# Substitutions in a minibinder against an E. coli tail fiber assembly protein

The target is a tail fiber assembly protein from Escherichia coli.

Target sequence: MDMCFSATTLAFYPLDMKDGYIAAGTWPDDIVKLTDSERDKYWMKPAPEGKELGSVKGRPAWVNVTLPTHEELVHQAEVKKVFLISEVKSETEMLRTRLALKRIKPDEEALLNAWFDYLDALEMVDISSAPDIEWPTPPAVQAR

Starting binder sequence: SFERQRELVREAYAKQQPIIELIAEALKKGEKVDKEKLEALFEDFRRALMEVVIYVDNQNFKSQLLLFKDFVKKVLESQ

Predicted complex (target, then binder):
């Protein structure tokens, strides 16, 4: 599969999906087509220890992990918090429907309450305390 | 642990791959994506991604996978 890369997003874009990305309005302006060797080295590969994905002259490269600034840590914590809150909504959609229809079972209601306890804890997270944040633990994601 | 984190990332990639194949094949054929199949695959991917977001320290994997999540969500909304 022919592969492309954007240094702006630090992400990979299959060439066969280009029209889908264009329709979504998310095809980057700085796309470069990768060689087969570059694709095989970087795409869907865990970074080596002590390395992270970066770019050199607009192409993918393994670069040394750098220490983030406090502002970067706060931003990363904000992204995580927003994502996890959104996922609670997705994970509870069926349970909330069963509750509204009075079809919820006792174990399902207990799970729904556990998800809302998790949500309450997430909403209380102070991202300005990054990196010293105690993240709450979600209920088991293997829902019934 | 470092090995557990790598395992979570590999699981997320394993869930991503069939979504890429489904969308790429539909676009190659000039067809609409099978929405029911894409929704099922996306649910598996989102759960694997949640594990990565919670437990994996490397921000790079998170950012790439989050971008892909947003893309698939837009594809689903356009069906």
């Amino acid at each position: 599969m022919d592969m492309c890369f954007s240094a702006t997003t630090l992400a990979f874009y299959p060439l066969d999906m280009k029209d889908g990305y264009i329709a979504a309005g998310t095809w980057p302006d700085d796309i470069v087509k990768l060689t087969d060797s570059e694709r095989d080295k970087y795409w869907m590969k865990p970074a080596p220890e002590g390395k992270e994905l970066g770019s050199v002259k607009g192409r993918p490269a393994w670069v040394n992990v750098t220490l983030p600034t406090h502002e970067e840590l706060v931003h990363q914590a904000e992204v995580k918090k927003v994502f996890l809150i959104s996922e609670v909504k997705s994970e509870t959609e069926m349970l909330r429907t069963r509750l509204a229809l009075k079809r919820i079972k006792p174990d399902e209601e207990a799970l729904l309450n556990a998800w809302f306890d998790y949500l309450d804890a997430l909403e209380m997270v102070d991202i300005s305390s990054a990196p010293d944040i105690e993240w709450p633990t979600p209920p088991a994601v293997q829902a019934r | 642990s470092f090995e557990r984190q790598r395992e979570l990332v590999r699981e997320a990639y394993a869930k991503q791959q069939p979504i890429i194949e489904l969308i790429a094949e539909a676009l190659k054929k000039g067809e609409k994506v099978d929405k029911e199949k894409l929704e099922a695959l996306f649910e598996d991917f989102r759960r694997a991604l949640m594990e990565v977001v919670i437990y994996v320290d490397n921000q790079n994997f998170k950012s790439q996978l989050l971008l892909f999540k947003d893309f698939v969500k837009k594809v689903l909304e356009s069906q």

Nothing here is measured at the bench: the structures and the effects on binding are all computed predictions.

## L49Q and L67K

In the starting binder, Leu49 on helix 2 rests against target Phe83, while Leu67 on helix 3 only grazes target Thr9 and Ala11. With both replaced, predicted binding is much weaker than for the starting design.

The new side chains keep the same neighbours, though binder Gln16 loses target Met44. Placing polar groups against largely nonpolar surface is the likely cost, but the two substitutions cannot be judged separately.

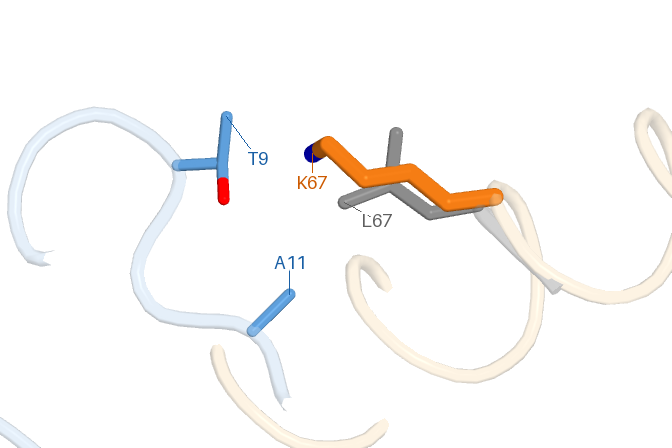
L67K beside target Thr9 and Ala11, with the old side chain in gray, the new one in orange and target residues in blue. Here and below, any dashes link polar atoms that lie close in one sampled model; some don't hold up in repeat predictions, and the text doesn't count them.

## F68I and F71W

Both positions are on binder helix 3. Phe68 brushes target Met17 and Tyr21, and Phe71 lies across target Met17, Gly20, Tyr21 and Ala24. The pair is predicted to destabilize the complex severely.

Ile68 has no lasting contact with the target, and Trp71 keeps only Gly20. Binder Lys74 also leaves target Ala24. Poorer coverage of this patch probably outweighs some added packing along helix 2.

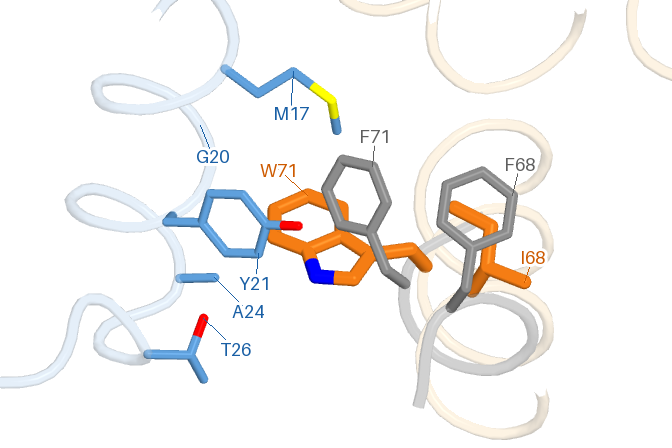
F68I and F71W with target Met17, Gly20, Tyr21, Ala24 and Thr26.

## Q17Y

Gln17, on binder helix 1, sits against target Met44. Tyrosine here leaves predicted binding essentially unchanged, so the starting design remains the running best.

The ring keeps Met44 and also reaches target Met1 and Trp43. The contacts do not explain why this wider reach brings no gain.

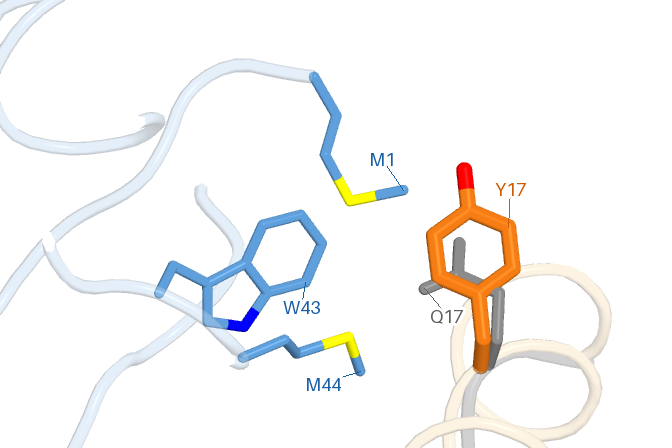
Q17Y with target Met1, Trp43 and Met44.

## R6K and N60S

Binder Arg6 on helix 1 leans on target Pro46 and hydrogen bonds to the backbone of target Ala47. Asn60 on helix 3 touches target Leu53 and bonds to its backbone. Predicted binding is stronger for this variant, which becomes the running best.

Lys6 keeps the proline contact without the hydrogen bond, and Ser60 preserves both interactions with Leu53. Binder Asn58 gains a hydrogen bond to the backbone of target Lys51. The shorter serine may let the adjoining loop settle closer, although either substitution could be responsible.

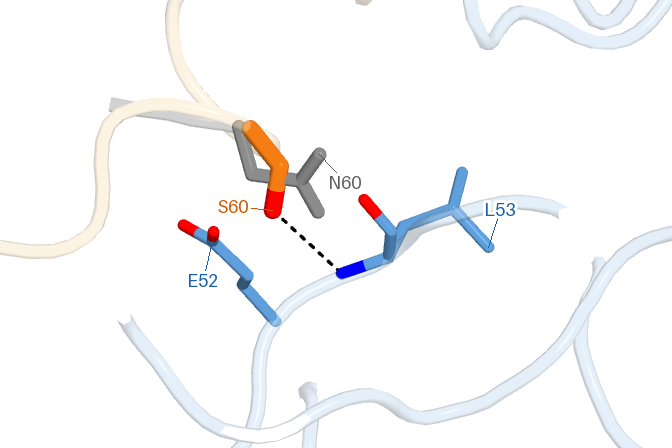
N60S with target Glu52 and Leu53.

## F61Y

Phe61, near the start of binder helix 3, lies against target Pro46 and Ala47. Adding a hydroxyl makes no appreciable difference to predicted binding, and phenylalanine stays.

Tyr61 still touches Pro46 but exchanges packing on Ala47 for a hydrogen bond to its backbone, plausibly an even trade.

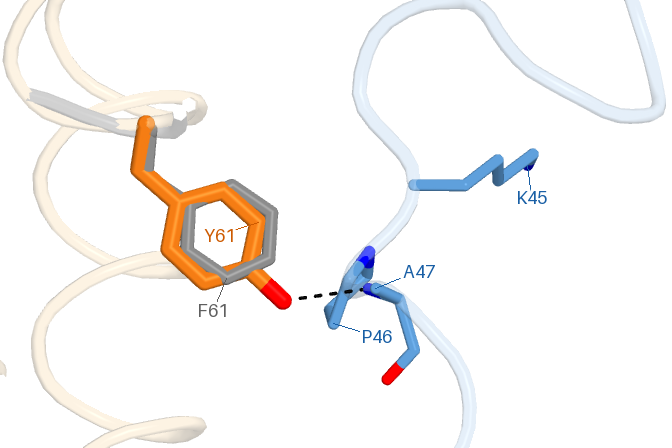
F61Y with target Lys45, Pro46 and Ala47.

## E43K

This substitution reverses the charge of Glu43, a residue on binder helix 2 with no persistent target contact. It is predicted to stabilize the complex and is carried forward.

Lys43 has no steady partner either. Binder Leu27 gains target Gly20, while binder Lys28 loses a salt bridge to target Asp16 and binder Met50 loses target Glu87. These shifts offer no clear explanation. Longer-range electrostatics might, since helix 2 faces the target's acidic Glu87 and Glu91.

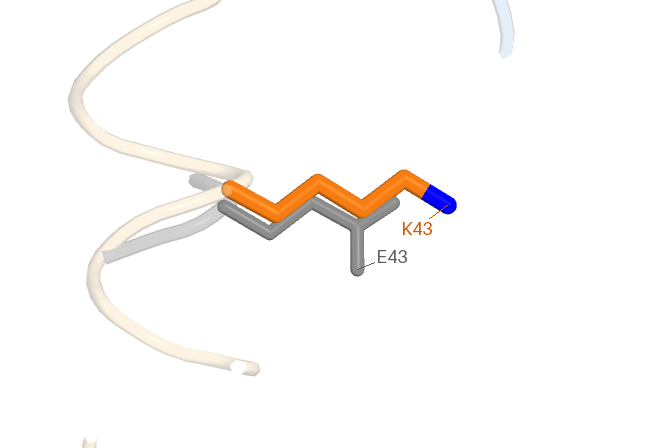
E43K, with no target residue near enough to draw.

## F71W

Tryptophan now replaces binder Phe71 alone, where the ring covers target Met17, Gly20, Tyr21 and Ala24. Against the running best, predicted binding is weaker.

Trp71 holds the rest of the patch but loses Ala24, as does binder Lys74, and binder Ile20 leaves target Pro14. The larger ring seems to fit this helical surface less well, which suggests it also contributes to the loss when paired with F68I.

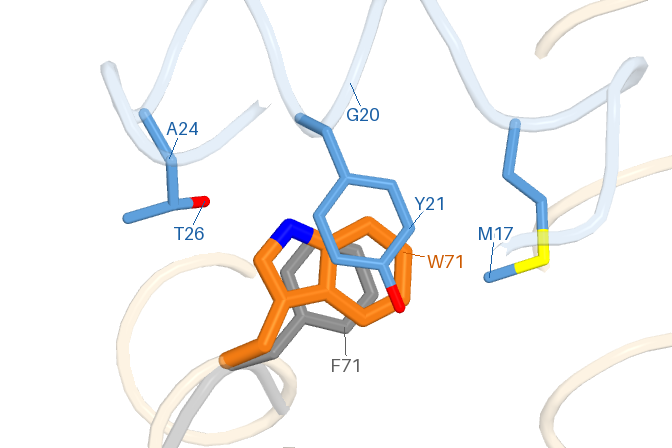
F71W with target Met17, Gly20, Tyr21, Ala24 and Thr26.

## R46N and F71A

Binder Arg46 on helix 2 forms a salt bridge with target Glu87 and a hydrogen bond to target Ser90. Binder Phe71 covers the target patch running from Met17 to Ala24. Shortening both is predicted to destabilize the complex.

Asn46 no longer engages the target, and Ala71 retains only target Gly20 and Tyr21. Losing the charge pair or the ring's buried surface could each account for the result.

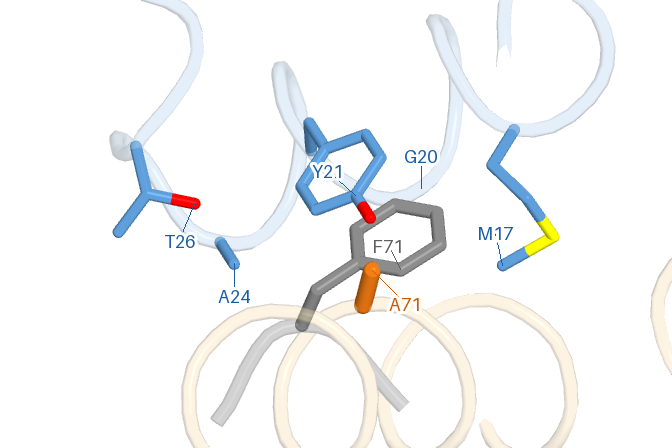
F71A with target Met17, Gly20, Tyr21, Ala24 and Thr26.

## Q17V and F61D

In the running best, binder Gln17 touches target Met44, and binder Phe61 lies along target Lys45, Pro46 and Ala47. Together the substitutions give stronger predicted binding, and both are kept.

Val17 offers Met44 a small nonpolar partner. Asp61 stays against Pro46 and hydrogen bonds to the Ala47 backbone. Elsewhere, binder Val9, Met50 and Tyr55 gain contacts, while Gln16 and Gln64 give some up. A short polar residue may suit this exposed loop backbone, but Tyr61 also bonds there without benefit, and the valine could matter as much.

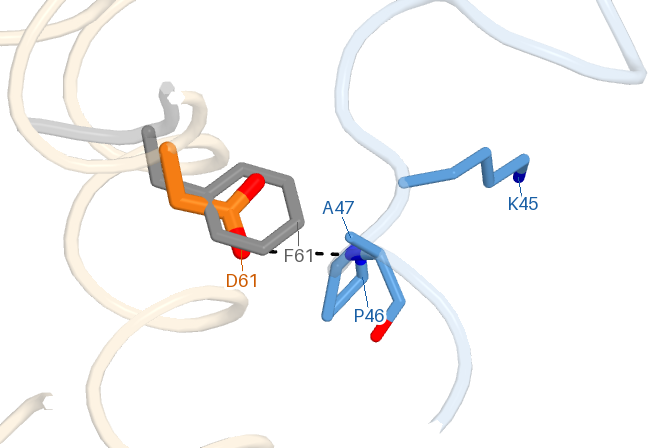
F61D with target Lys45, Pro46 and Ala47.

## M50F and F71Y

Met50 on binder helix 2 nestles among target Leu84, Glu87 and Trp115, while binder Phe71 lies over the patch around target Gly20. Predicted binding is about the same, so neither substitution is adopted.

Phe50 adds target Phe83 and Pro138, and Tyr71 keeps the old ring's partners. However, binder Tyr55 loses target Val141 and binder Lys74 loses target Ala24. The gains and losses may cancel.

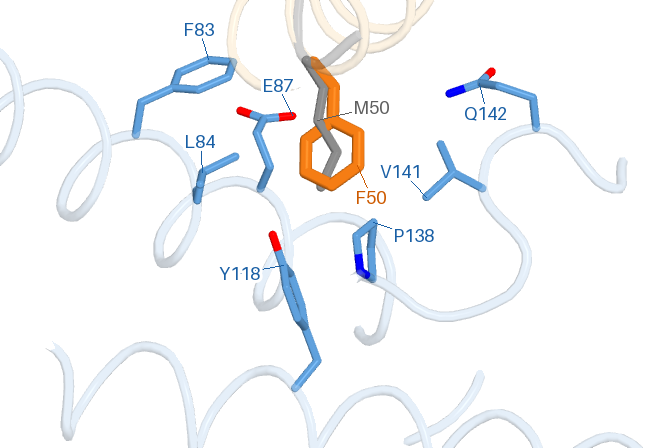
M50F with target residues including Phe83, Leu84, Glu87 and Pro138.

## Q59N and S60I

At the start of binder helix 3, Gln59 touches target Gln76. Ser60 sits against target Glu52 and Leu53, bonding to the latter's backbone. For this variant, predicted binding is weaker.

Asn59 gains a hydrogen bond to Gln76. Ile60 keeps its neighbours but has no hydroxyl for the backbone bond, and binder Asp61 lets go of target Pro46 and Ala47. Disruption of these backbone interactions is a likely cause, though Q59N may contribute.

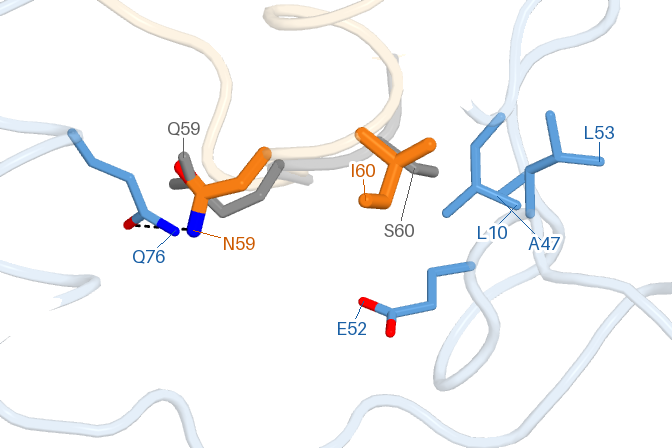
Q59N and S60I with target Leu10, Ala47, Glu52, Leu53 and Gln76.

## A24I and S60Y

The binder's Ala24, on helix 1, just reaches target Asp16 and Met17, and its Ser60 bonds to the backbone of target Leu53. Enlarging both is predicted to destabilize the complex.

Ile24 now presses on target Met1, Asp16 and Met17, and Tyr60 reaches target Trp62. Yet the Leu53 hydrogen bond disappears again, and binder Ile20, Asp61 and Gln64 lose packing. Neither this variant nor the previous one isolates position 60, but both fit a preference for a small hydrogen-bonding residue there.

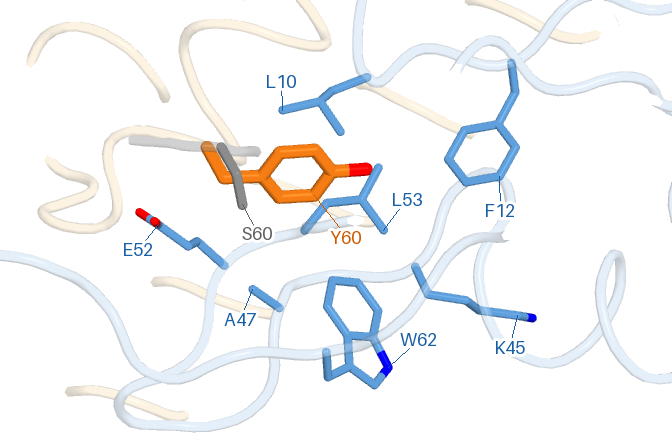
S60Y with target residues including Glu52, Leu53 and Trp62.

## M50A and K69Y

Binder Met50 contacts target Leu84, Glu87 and Trp115, and Lys69 on helix 3 lies against target Phe83. Predicted binding comes out weaker with the two substitutions.

Tyr69 keeps Phe83, which is also all that Ala50 touches. The space vacated by methionine is the more obvious suspect, although the tyrosine is untested alone.

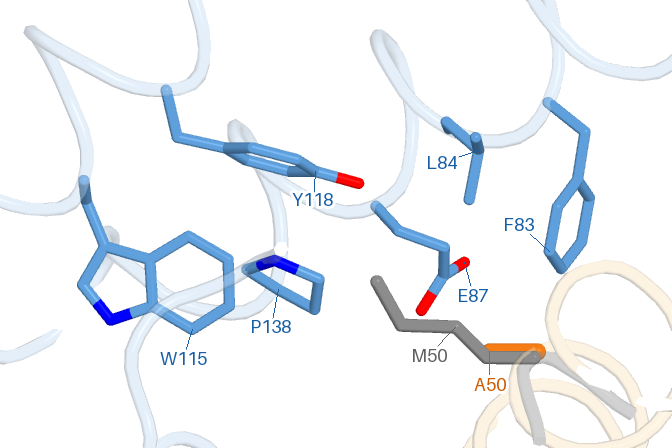
M50A with target Phe83, Leu84, Glu87, Trp115, Tyr118 and Pro138.

## M50R

Here arginine takes the place of binder Met50 among target Leu84, Glu87 and Trp115. The substitution is predicted to destabilize the complex greatly.

Arg50 finds no stable contact, and the binder shifts on the target, with Phe2, Arg10 and Tyr13 on its first helix losing packing. Despite the nearby glutamate, this site appears too hydrophobic to accommodate a charged group.

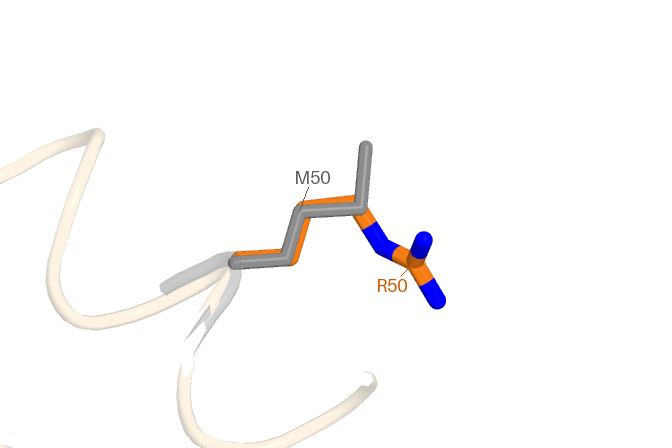
M50R, with the previous binder overlaid on the new pose and no target residue near enough to draw.

## I20E

Ile20 on binder helix 1 is tucked against target Met1, Pro14 and Met17. With glutamate there, predicted binding is far weaker.

The variant cannot be placed reliably on the target, so its contacts are unknown. A reasonable inference is that stripping water from a carboxylate costs too much among these nonpolar side chains.

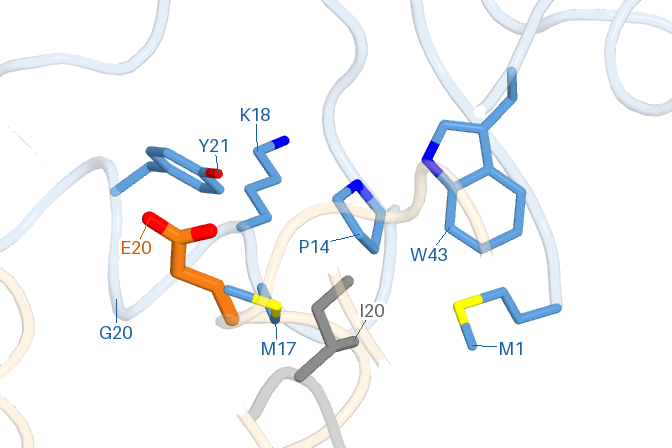
I20E overlaid on the earlier design's pose, with target residues including Met1, Pro14 and Met17.

## I54L

Ile54, toward the end of binder helix 2, touches target Leu84 and Pro138. Its isomer leucine is predicted to leave the complex about as stable, and isoleucine stays.

Leu54 has the same partners, suggesting that the exact branching matters little here.

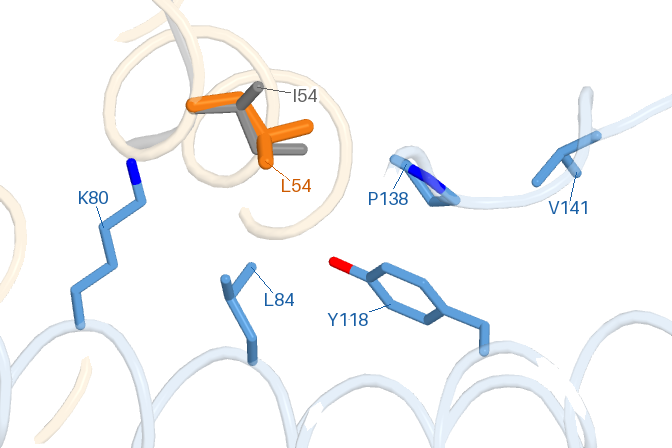
I54L with target Lys80, Leu84, Tyr118, Pro138 and Val141.

## F2W

Phe2, at the beginning of binder helix 1, rests on target Pro48 and Glu49. Predicted binding hardly changes with tryptophan, and the running best stands.

Trp2 meets the same residues, so its extra ring area probably goes unused.

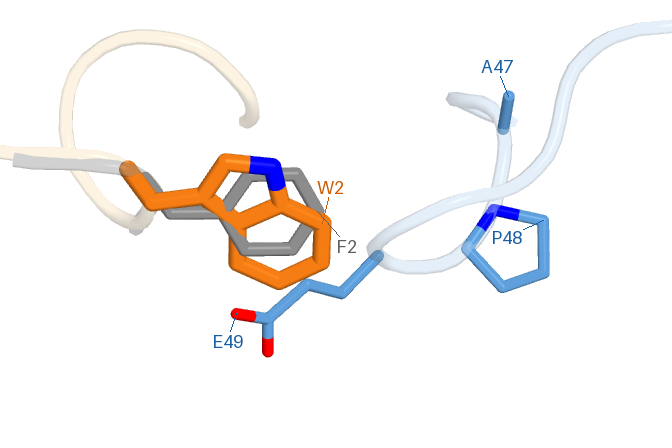
F2W with target Ala47, Pro48 and Glu49.

## The design carrying R6K, Q17V, E43K, N60S and F61D

The best design overall combines these five substitutions. Its predicted binding is much stronger than that of the starting binder, and its interface is modelled with confidence.

Final binder sequence: SFERQKELVREAYAKQVPIIELIAEALKKGEKVDKEKLEALFKDFRRALMEVVIYVDNQSDKSQLLLFKDFVKKVLESQ

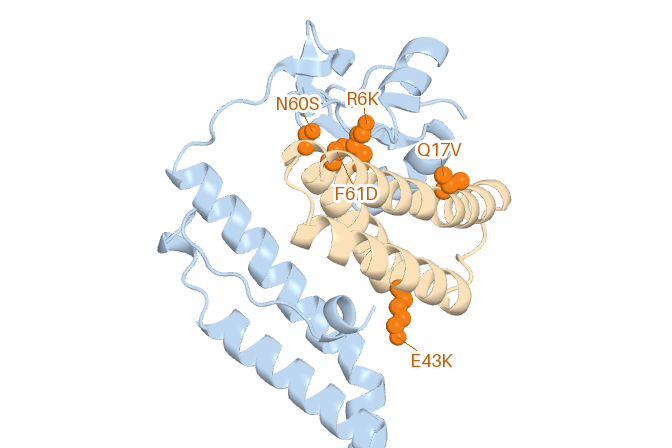
The final complex, with the target in pale blue, the binder in pale orange and side chains that differ from the start as orange spheres.

## What this target wants from a binder

The predictions favor nonpolar side chains on two main patches. Binder Ile20, Ile23, Leu27 and Phe71 cover the region around target Met17, while binder Leu49, Met50, Val53, Ile54 and Leu66 cover the region around target Phe83 and Leu84. Position 20 suits an aliphatic residue, 50 a sizeable hydrophobic one and 71 a single aromatic ring. Leu54, Trp2 and the combination of Phe50 with Tyr71 are tolerated in the binder without gain.

Around these patches, the models favor positive charge on helix 2, where binder Arg46 and Arg47 pair with target Glu87 and Glu91, and binder Lys43 helps without direct contact. Short polar residues at binder positions 58, 60 and 61 bond to the target backbone at Lys51, Leu53 and Ala47, though the gains with Ser60 and Asp61 are shared with Lys6 and Val17, respectively.

The predictions argue most clearly against glutamate at binder position 20, arginine at 50 and tryptophan at 71. Paired substitutions also caution against making 49 and 67 polar, putting bulk at 60, or trimming 46, 50 or 71. Larger side chains that merely touch more of the target do not reliably strengthen predicted binding.